# Nanobody design against the bacterial adapter protein ClpS

ClpS is a bacterial adapter protein that delivers substrates to the ATP-dependent Clp protease. The site considered here combines loop segments with neighbouring helical surface, and the binder is a 125-residue nanobody (VHH). Every structure and outcome described here is computed, not measured.

Target sequence: MPKGKPREQGDTAVVTEKKSKTQKPKLWKVILHNDDFTTMEFVIHVLEVVFNKPPAESVDLMLQVHHRGMCVAGVYTYEIAETKVQTVEQMARAAEFPFLCTMETEE

Starting nanobody sequence: QVQLQESGGGLVQAGGSLRLSCTTSGFTFSEYAMSWFRQAPGEEREFVGEISKSGRYTRYADSVKGRFTISRDNAKNTFYLQMNSLKTEDTAVYYCARRPQGLFSFGLPSDYGPWGQGTQVTVSS

Numbering runs sequentially along each chain and follows no antibody scheme. On the target, the loop portion of the site comprises Asn34 to Thr39 and Glu96 to Pro98, while the helices contribute Met40, Glu41, Val43, Met62, Val65 and His66. Each design is made from, and compared with, the best one so far, called the parent sequence.

## CDR2 and target Phe37

The first design, R59I, is predicted to be deleterious. In the parent sequence, binder Arg59 lies against target Phe37 and hydrogen-bonds to its backbone. Isoleucine is nonpolar and has no side-chain donor, so losing that bond is a plausible cause, although the variant has no reliable pose to inspect.

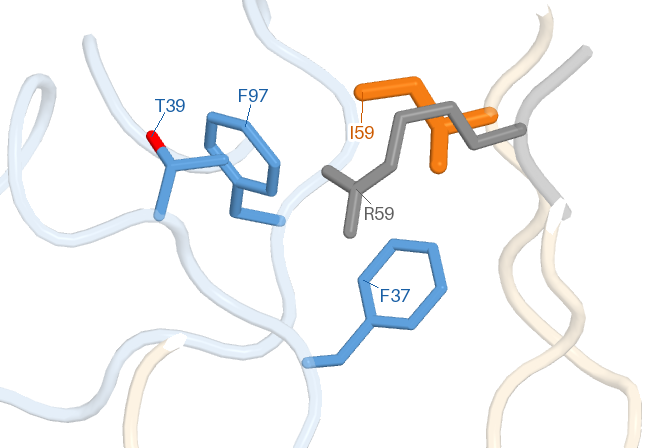
R59I near target Phe37, Thr39 and Phe97, with the old side chain in gray, the new one in orange and target residues in blue. Here and below, any dashes link polar atoms that lie close in one sampled model; only those that persist from model to model count as bonds in the text.

S52P is predicted to be strongly deleterious. Binder Ser52 also rests against target Phe37, and with proline the complex cannot be modelled with confidence. Proline removes a backbone NH and restricts the chain's angles, which may distort this part of CDR2.

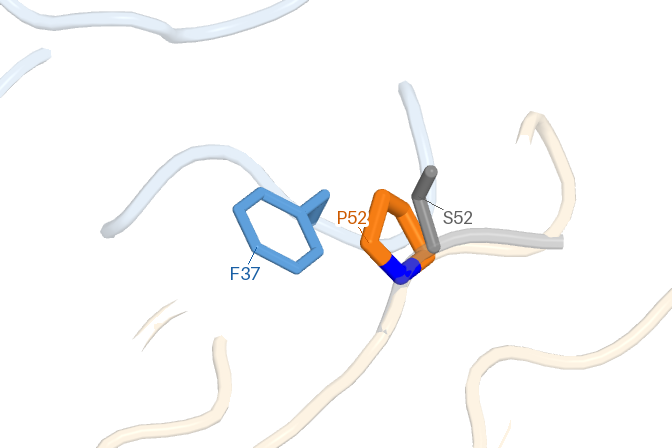
S52P beside target Phe37, with the variant laid onto the parent's pose.

Another CDR2 change, E50W, is predicted to be strongly deleterious. Binder Glu50 sits against the same target Phe37, and the tryptophan variant finds no convincing placement. An aromatic neighbour can suit phenylalanine, but an indole may be too bulky for this spot.

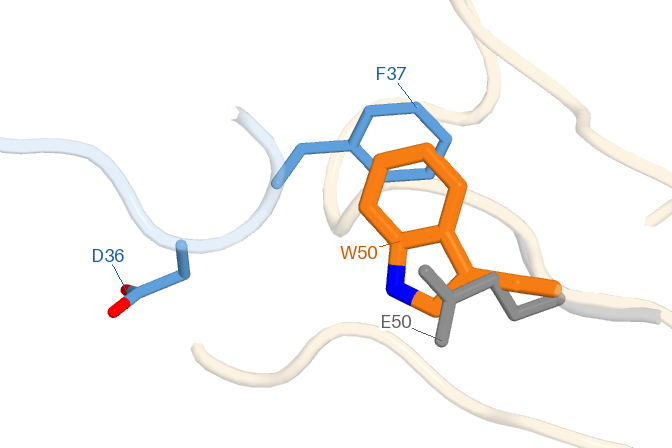
E50W superimposed on the parent's pose, with target Asp36 and Phe37.

## The CDR3 tip and the CDR2 flank

Together, Y57N and G102N are predicted to be deleterious. Binder Tyr57 spans target Phe37, Glu96, Phe97 and Pro98, while the backbone of binder Gly102 hydrogen-bonds to target Asp36. The variant's pose is uncertain. Asparagine offers less surface than tyrosine and less backbone freedom than glycine, so either change could be responsible.

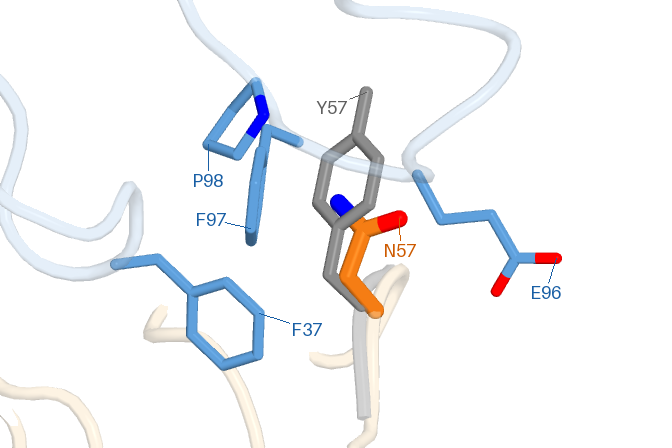
Y57N overlaid on the parent's pose, with target Phe37, Glu96, Phe97 and Pro98.

The design pairing E50M with L103Q is predicted to be deleterious. Binder Leu103 nestles among target Thr38, Met40, Val43, Met62, Val65 and His66, and its backbone hydrogen-bonds to that histidine. Glutamine would bring a polar amide into this largely nonpolar pocket. However, no dependable pose emerges, and the methionine beside target Phe37 may contribute too.

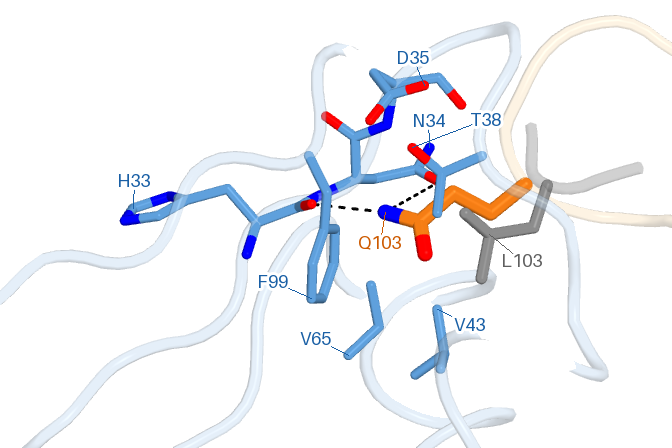
L103Q among target residues including Asn34, Asp35, Thr38, Val43 and Val65.

Q101P is predicted to be beneficial and enters the parent sequence. Binder Gln101 only grazes target Asp36 and His66, and proline does the same, so its contacts do not explain the gain. One possibility is that proline holds CDR3 in a shape that presents the following residues to the target.

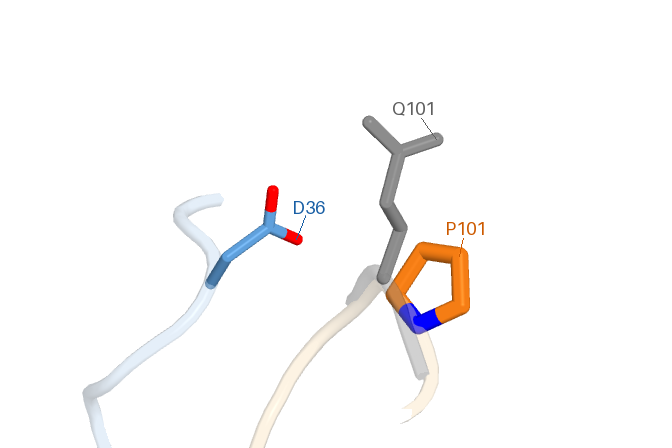
Q101P next to target Asp36.

On this new parent sequence, Y57I is predicted to be strongly deleterious. Binder Tyr57 here covers target Phe37, Glu96 and Pro98, whereas the isoleucine variant has no well-defined pose. A shorter, branched side chain probably cannot bridge these target loops as the flat ring does.

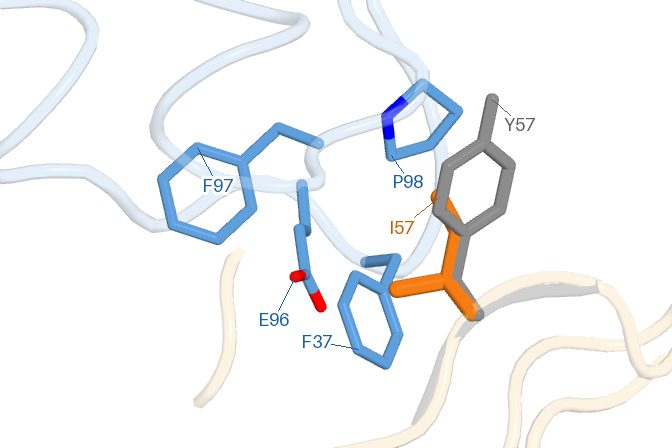
Y57I placed on the parent's pose, beside target Phe37, Glu96, Phe97 and Pro98.

Combining S52R and Y57D is predicted to be strongly deleterious. Binder Ser52 only brushes target Phe37 in this parent sequence, and arginine would need much more room. Aspartate removes the binder's Tyr57 ring and would put negative charge near target Glu96. The variant cannot be placed reliably, and the effects cannot be separated.

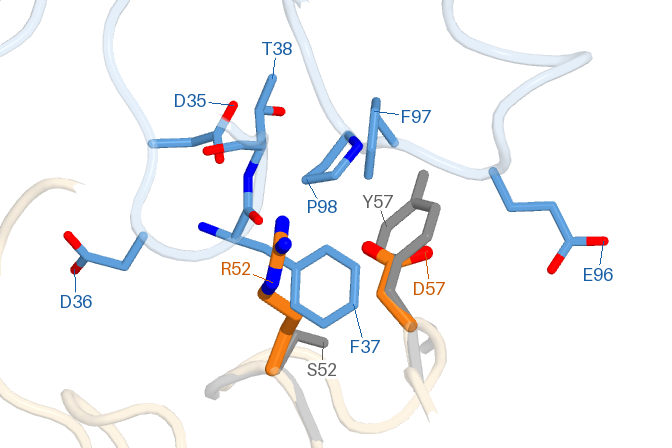
Y57D and S52R laid onto the parent's pose, with target Asp35 to Thr38 and Glu96 to Pro98.

P101R with L103Y is predicted to be deleterious. The pose shifts, and binder Arg101 makes no persistent target contact. Binder Tyr103 rests only against target His66, whereas leucine occupied the pocket and made backbone hydrogen bonds to target Asp35 and His66.

Elsewhere, binder Lys53 gains a salt bridge to target Asp36, and binder Phe104 settles against target Asn34 and Asp35. That phenylalanine loses its backbone bonds to target Thr38 and Met40, and binder Arg59 loses its bond to target Phe37. The new contacts apparently do not compensate, though either change could drive the shift.

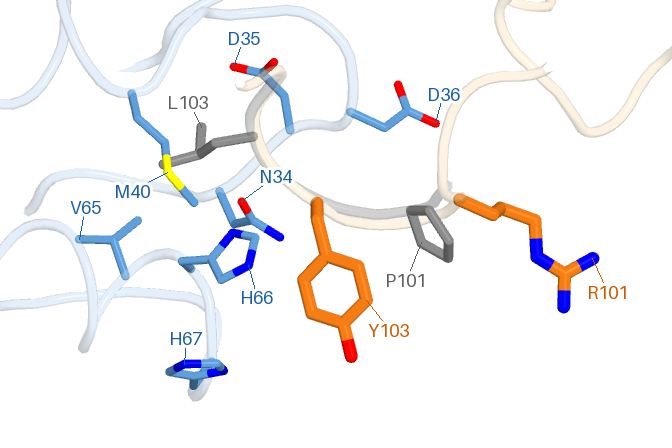
L103Y and P101R with target residues including Asp35, Asp36, Met40 and His66.

For R59Y plus L103H, the predicted effect is strongly deleterious. Tyrosine replaces the binder arginine that bonds to the backbone of target Phe37, and histidine would put a polar ring near target Met40 and Met62. Both could be costly, and there is no trustworthy pose to help distinguish them.

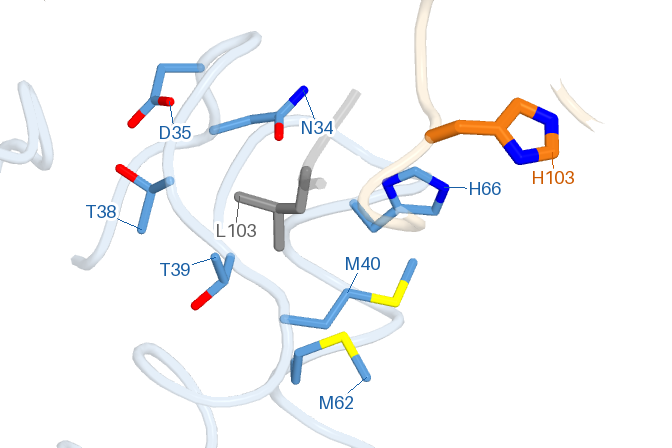
L103H superimposed on the parent's pose, with target residues including Thr38, Met40, Met62 and His66.

The single change P101I is predicted to be strongly deleterious. Binder Pro101 has only glancing contact with target Asp36 and His66, yet its replacement leaves the pose unresolved. This suggests that proline contributes through backbone shape more than through nonpolar surface.

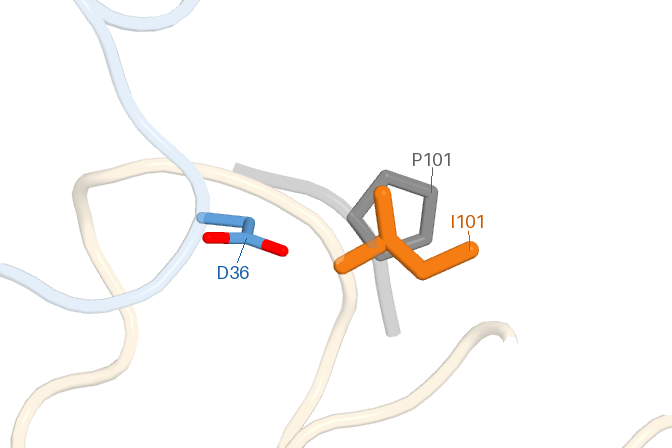
P101I beside target Asp36.

Y57R is predicted to be strongly deleterious. Arginine could in principle pair with target Glu96, but no credible pose results. As with isoleucine, the likely cost is the loss of the binder's ring across target Phe37 and Pro98.

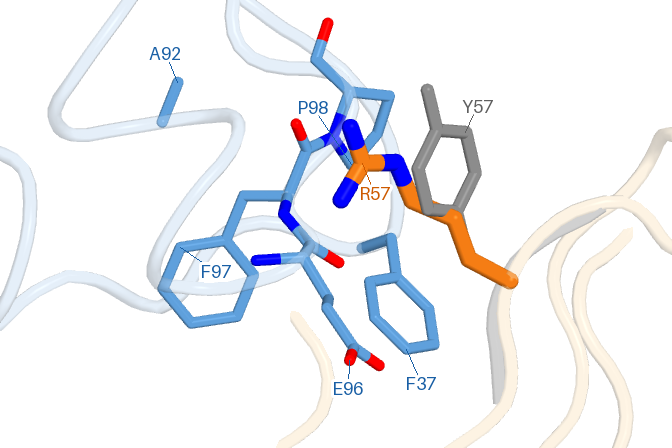
Y57R overlaid on the parent's pose, with target Phe37, Ala92 and Glu96 to Pro98.

## In and around the target's nonpolar pocket

L103F is predicted to be neutral, so the parent sequence keeps leucine. Binder Phe103 retains leucine's pocket contacts and its backbone bonds to target Asp35 and His66, and adds packing against target Asn34, Asp35, Val65 and Phe99. The pocket appears to accept a larger nonpolar side chain without rewarding the extra contact.

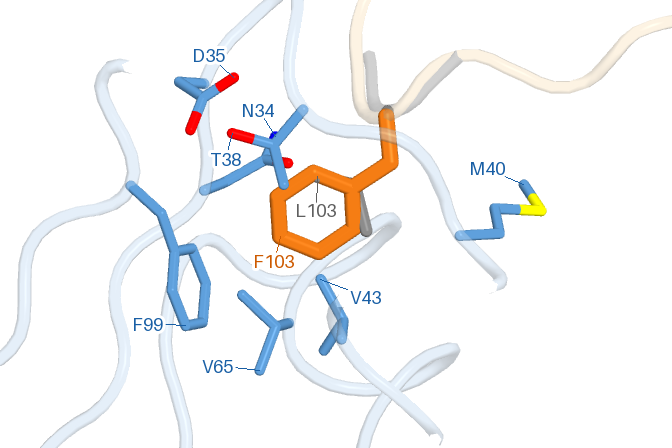
L103F among target Asn34, Asp35, Thr38, Met40, Val43, Val65 and Phe99.

At the adjacent position, G102K is predicted to be deleterious. The backbone bond from binder Gly102 to target Asp36 gives way to a faint lysine contact with target Met40, and the pose moves. Binder Leu103 loses contact with target Thr38 and Val43, and binder Arg59 no longer bonds to target Phe37.

In exchange, binder Lys53 meets target Asp36, binder Lys65 forms a salt bridge with target Glu96, and binder Arg99 bonds to the backbone of target Phe37. Glycine probably allows a close approach that a side chain obstructs.

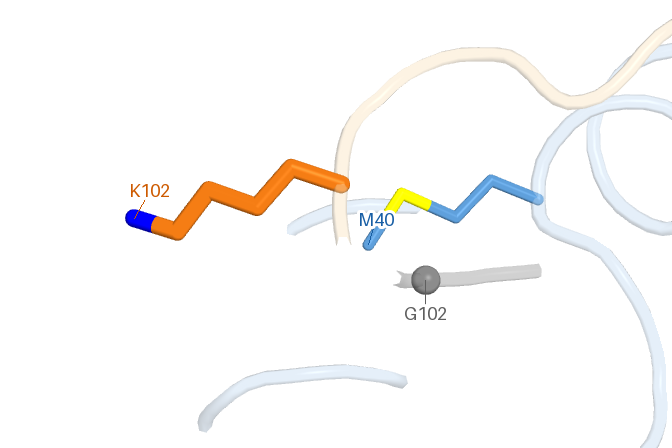
G102K near target Met40, with the old binder laid onto the new pose.

The design carrying P101N is predicted to be deleterious. Its pose is uncertain, and proline's light contacts with target Asp36 and His66 offer little explanation. Polar and nonpolar alternatives both trail proline at this binder position, which fits a role in restraining the loop.

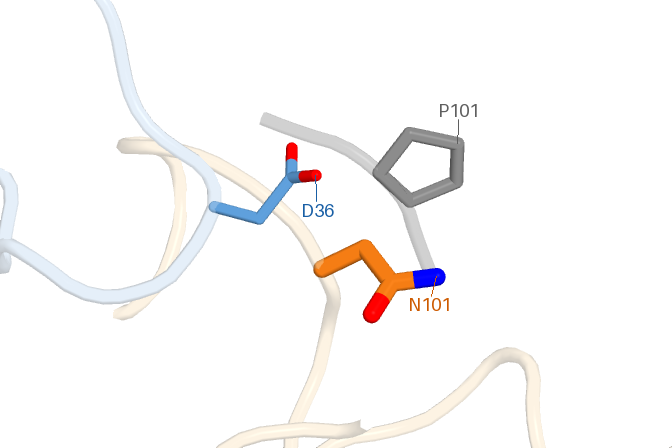
P101N alongside target Asp36.

Y57K and L103V in combination are predicted to be strongly deleterious. Lysine removes the binder's ring from target Phe37 and Pro98, and valine may be too short to reach target Val43 and Met62 as leucine does. The model gives no firm placement, and the loss cannot be assigned to either change alone.

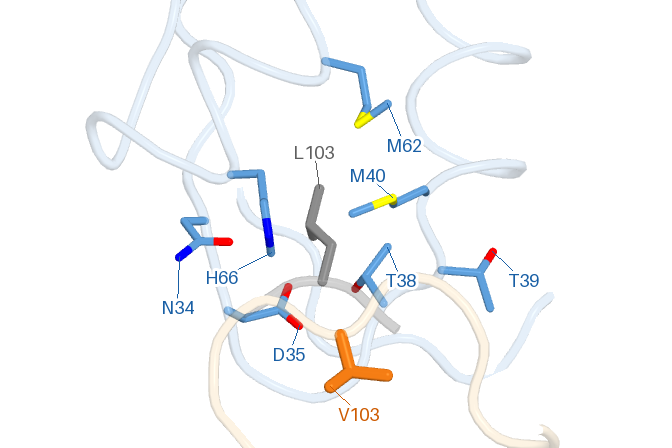
L103V placed on the parent's pose, with target residues including Thr38, Met40, Met62 and His66.

## The target's Asp36–Phe37 loop and the interface margin

A33P with S52D is predicted to be beneficial, and both changes join the parent sequence. In CDR1, binder Pro33 only skims target Asp36, as alanine did. Binder Asp52 packs against target Phe37, which serine scarcely reached. Closer packing or a stiffer CDR1 could explain the gain, but neither change is tested alone.

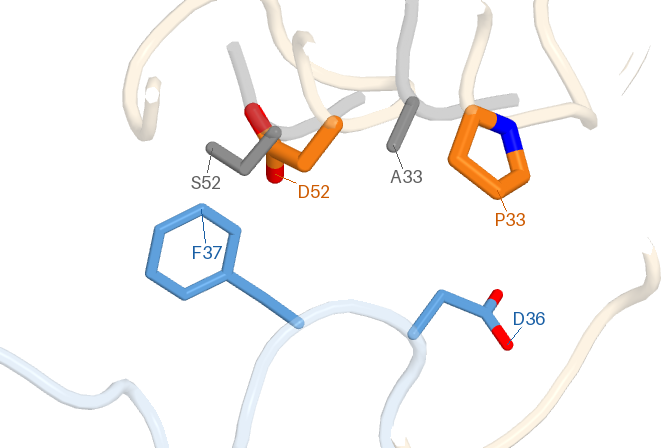
S52D and A33P with target Asp36 and Phe37.

In CDR3, F106G is predicted to be beneficial and is carried forward. Neither phenylalanine nor glycine makes lasting contact with the target, and binder Leu103 loses a contact with target Val65, so the contacts do not account for the result. Removing a bulky side chain may let the loop settle more easily.

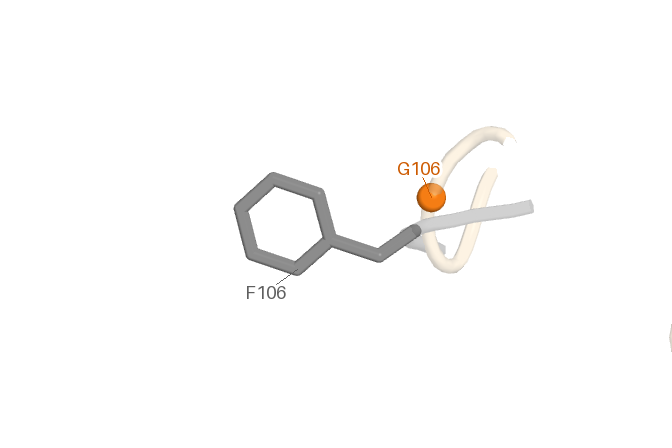
F106G, with no target residue close enough to be drawn.

R59N is predicted to be strongly deleterious. Binder Asn59 still lies against target Phe37 but lacks arginine's hydrogen bond to its backbone. Asparagine can donate hydrogen bonds, so its shorter reach is the likely problem. Taken with R59I, this suggests that packing alone is insufficient here.

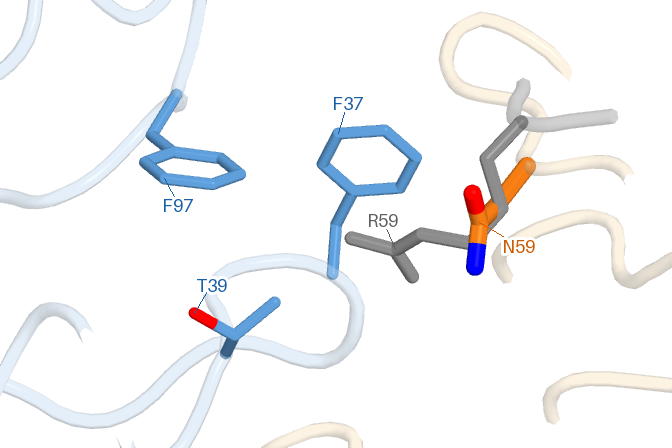
R59N near target Phe37, Thr39 and Phe97.

## The interface as a whole

The best design carries A33P, S52D, Q101P and F106G, a combination predicted to be strongly beneficial relative to the start. Its interface is modelled with confidence.

Final nanobody sequence: QVQLQESGGGLVQAGGSLRLSCTTSGFTFSEYPMSWFRQAPGEEREFVGEIDKSGRYTRYADSVKGRFTISRDNAKNTFYLQMNSLKTEDTAVYYCARRPPGLFSGGLPSDYGPWGQGTQVTVSS

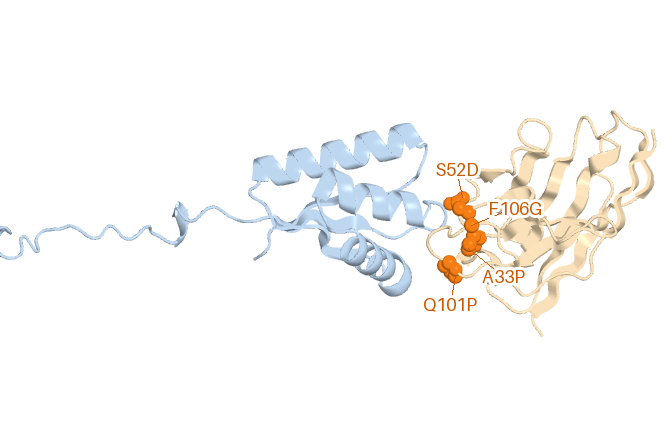
The whole final complex, with the target in pale blue, the binder in pale orange and side chains that differ from the start as orange spheres.

The predictions favor a binder that surrounds target Phe37 with CDR2. Binder Tyr57 supplies a broad ring that also reaches target Pro98, and binder Arg59 supplies a long hydrogen-bond donor for the target backbone. The compact binder Asp52 packs alongside them and is favored together with Pro33. Target Asp36 is met by binder Pro33, a salt bridge from binder Lys53, and hydrogen bonds from binder Arg99 and Gly102.

In CDR3, the predictions favor leucine or phenylalanine at binder position 103, in the pocket lined by target Met40, Val43, Met62 and His66. The backbone of that residue pairs with target Asp35, and the backbone of binder Phe104 pairs with target Thr38 and Met40, while binder Ser105 rests against the same methionine. Proline at binder position 101 and glycine at 102 and 106 are preferred, probably for the loop shape they allow.

The predictions argue against tryptophan at binder position 50, proline at 52, loss of the ring at 57, shorter side chains at 59, and replacement of Pro101 or Gly102. Polar or smaller residues at binder position 103 also look unfavorable, although they appear only alongside other changes. New salt bridges do not appear to repay a shift in pose that breaks hydrogen bonds to the target backbone and loosens packing in the pocket.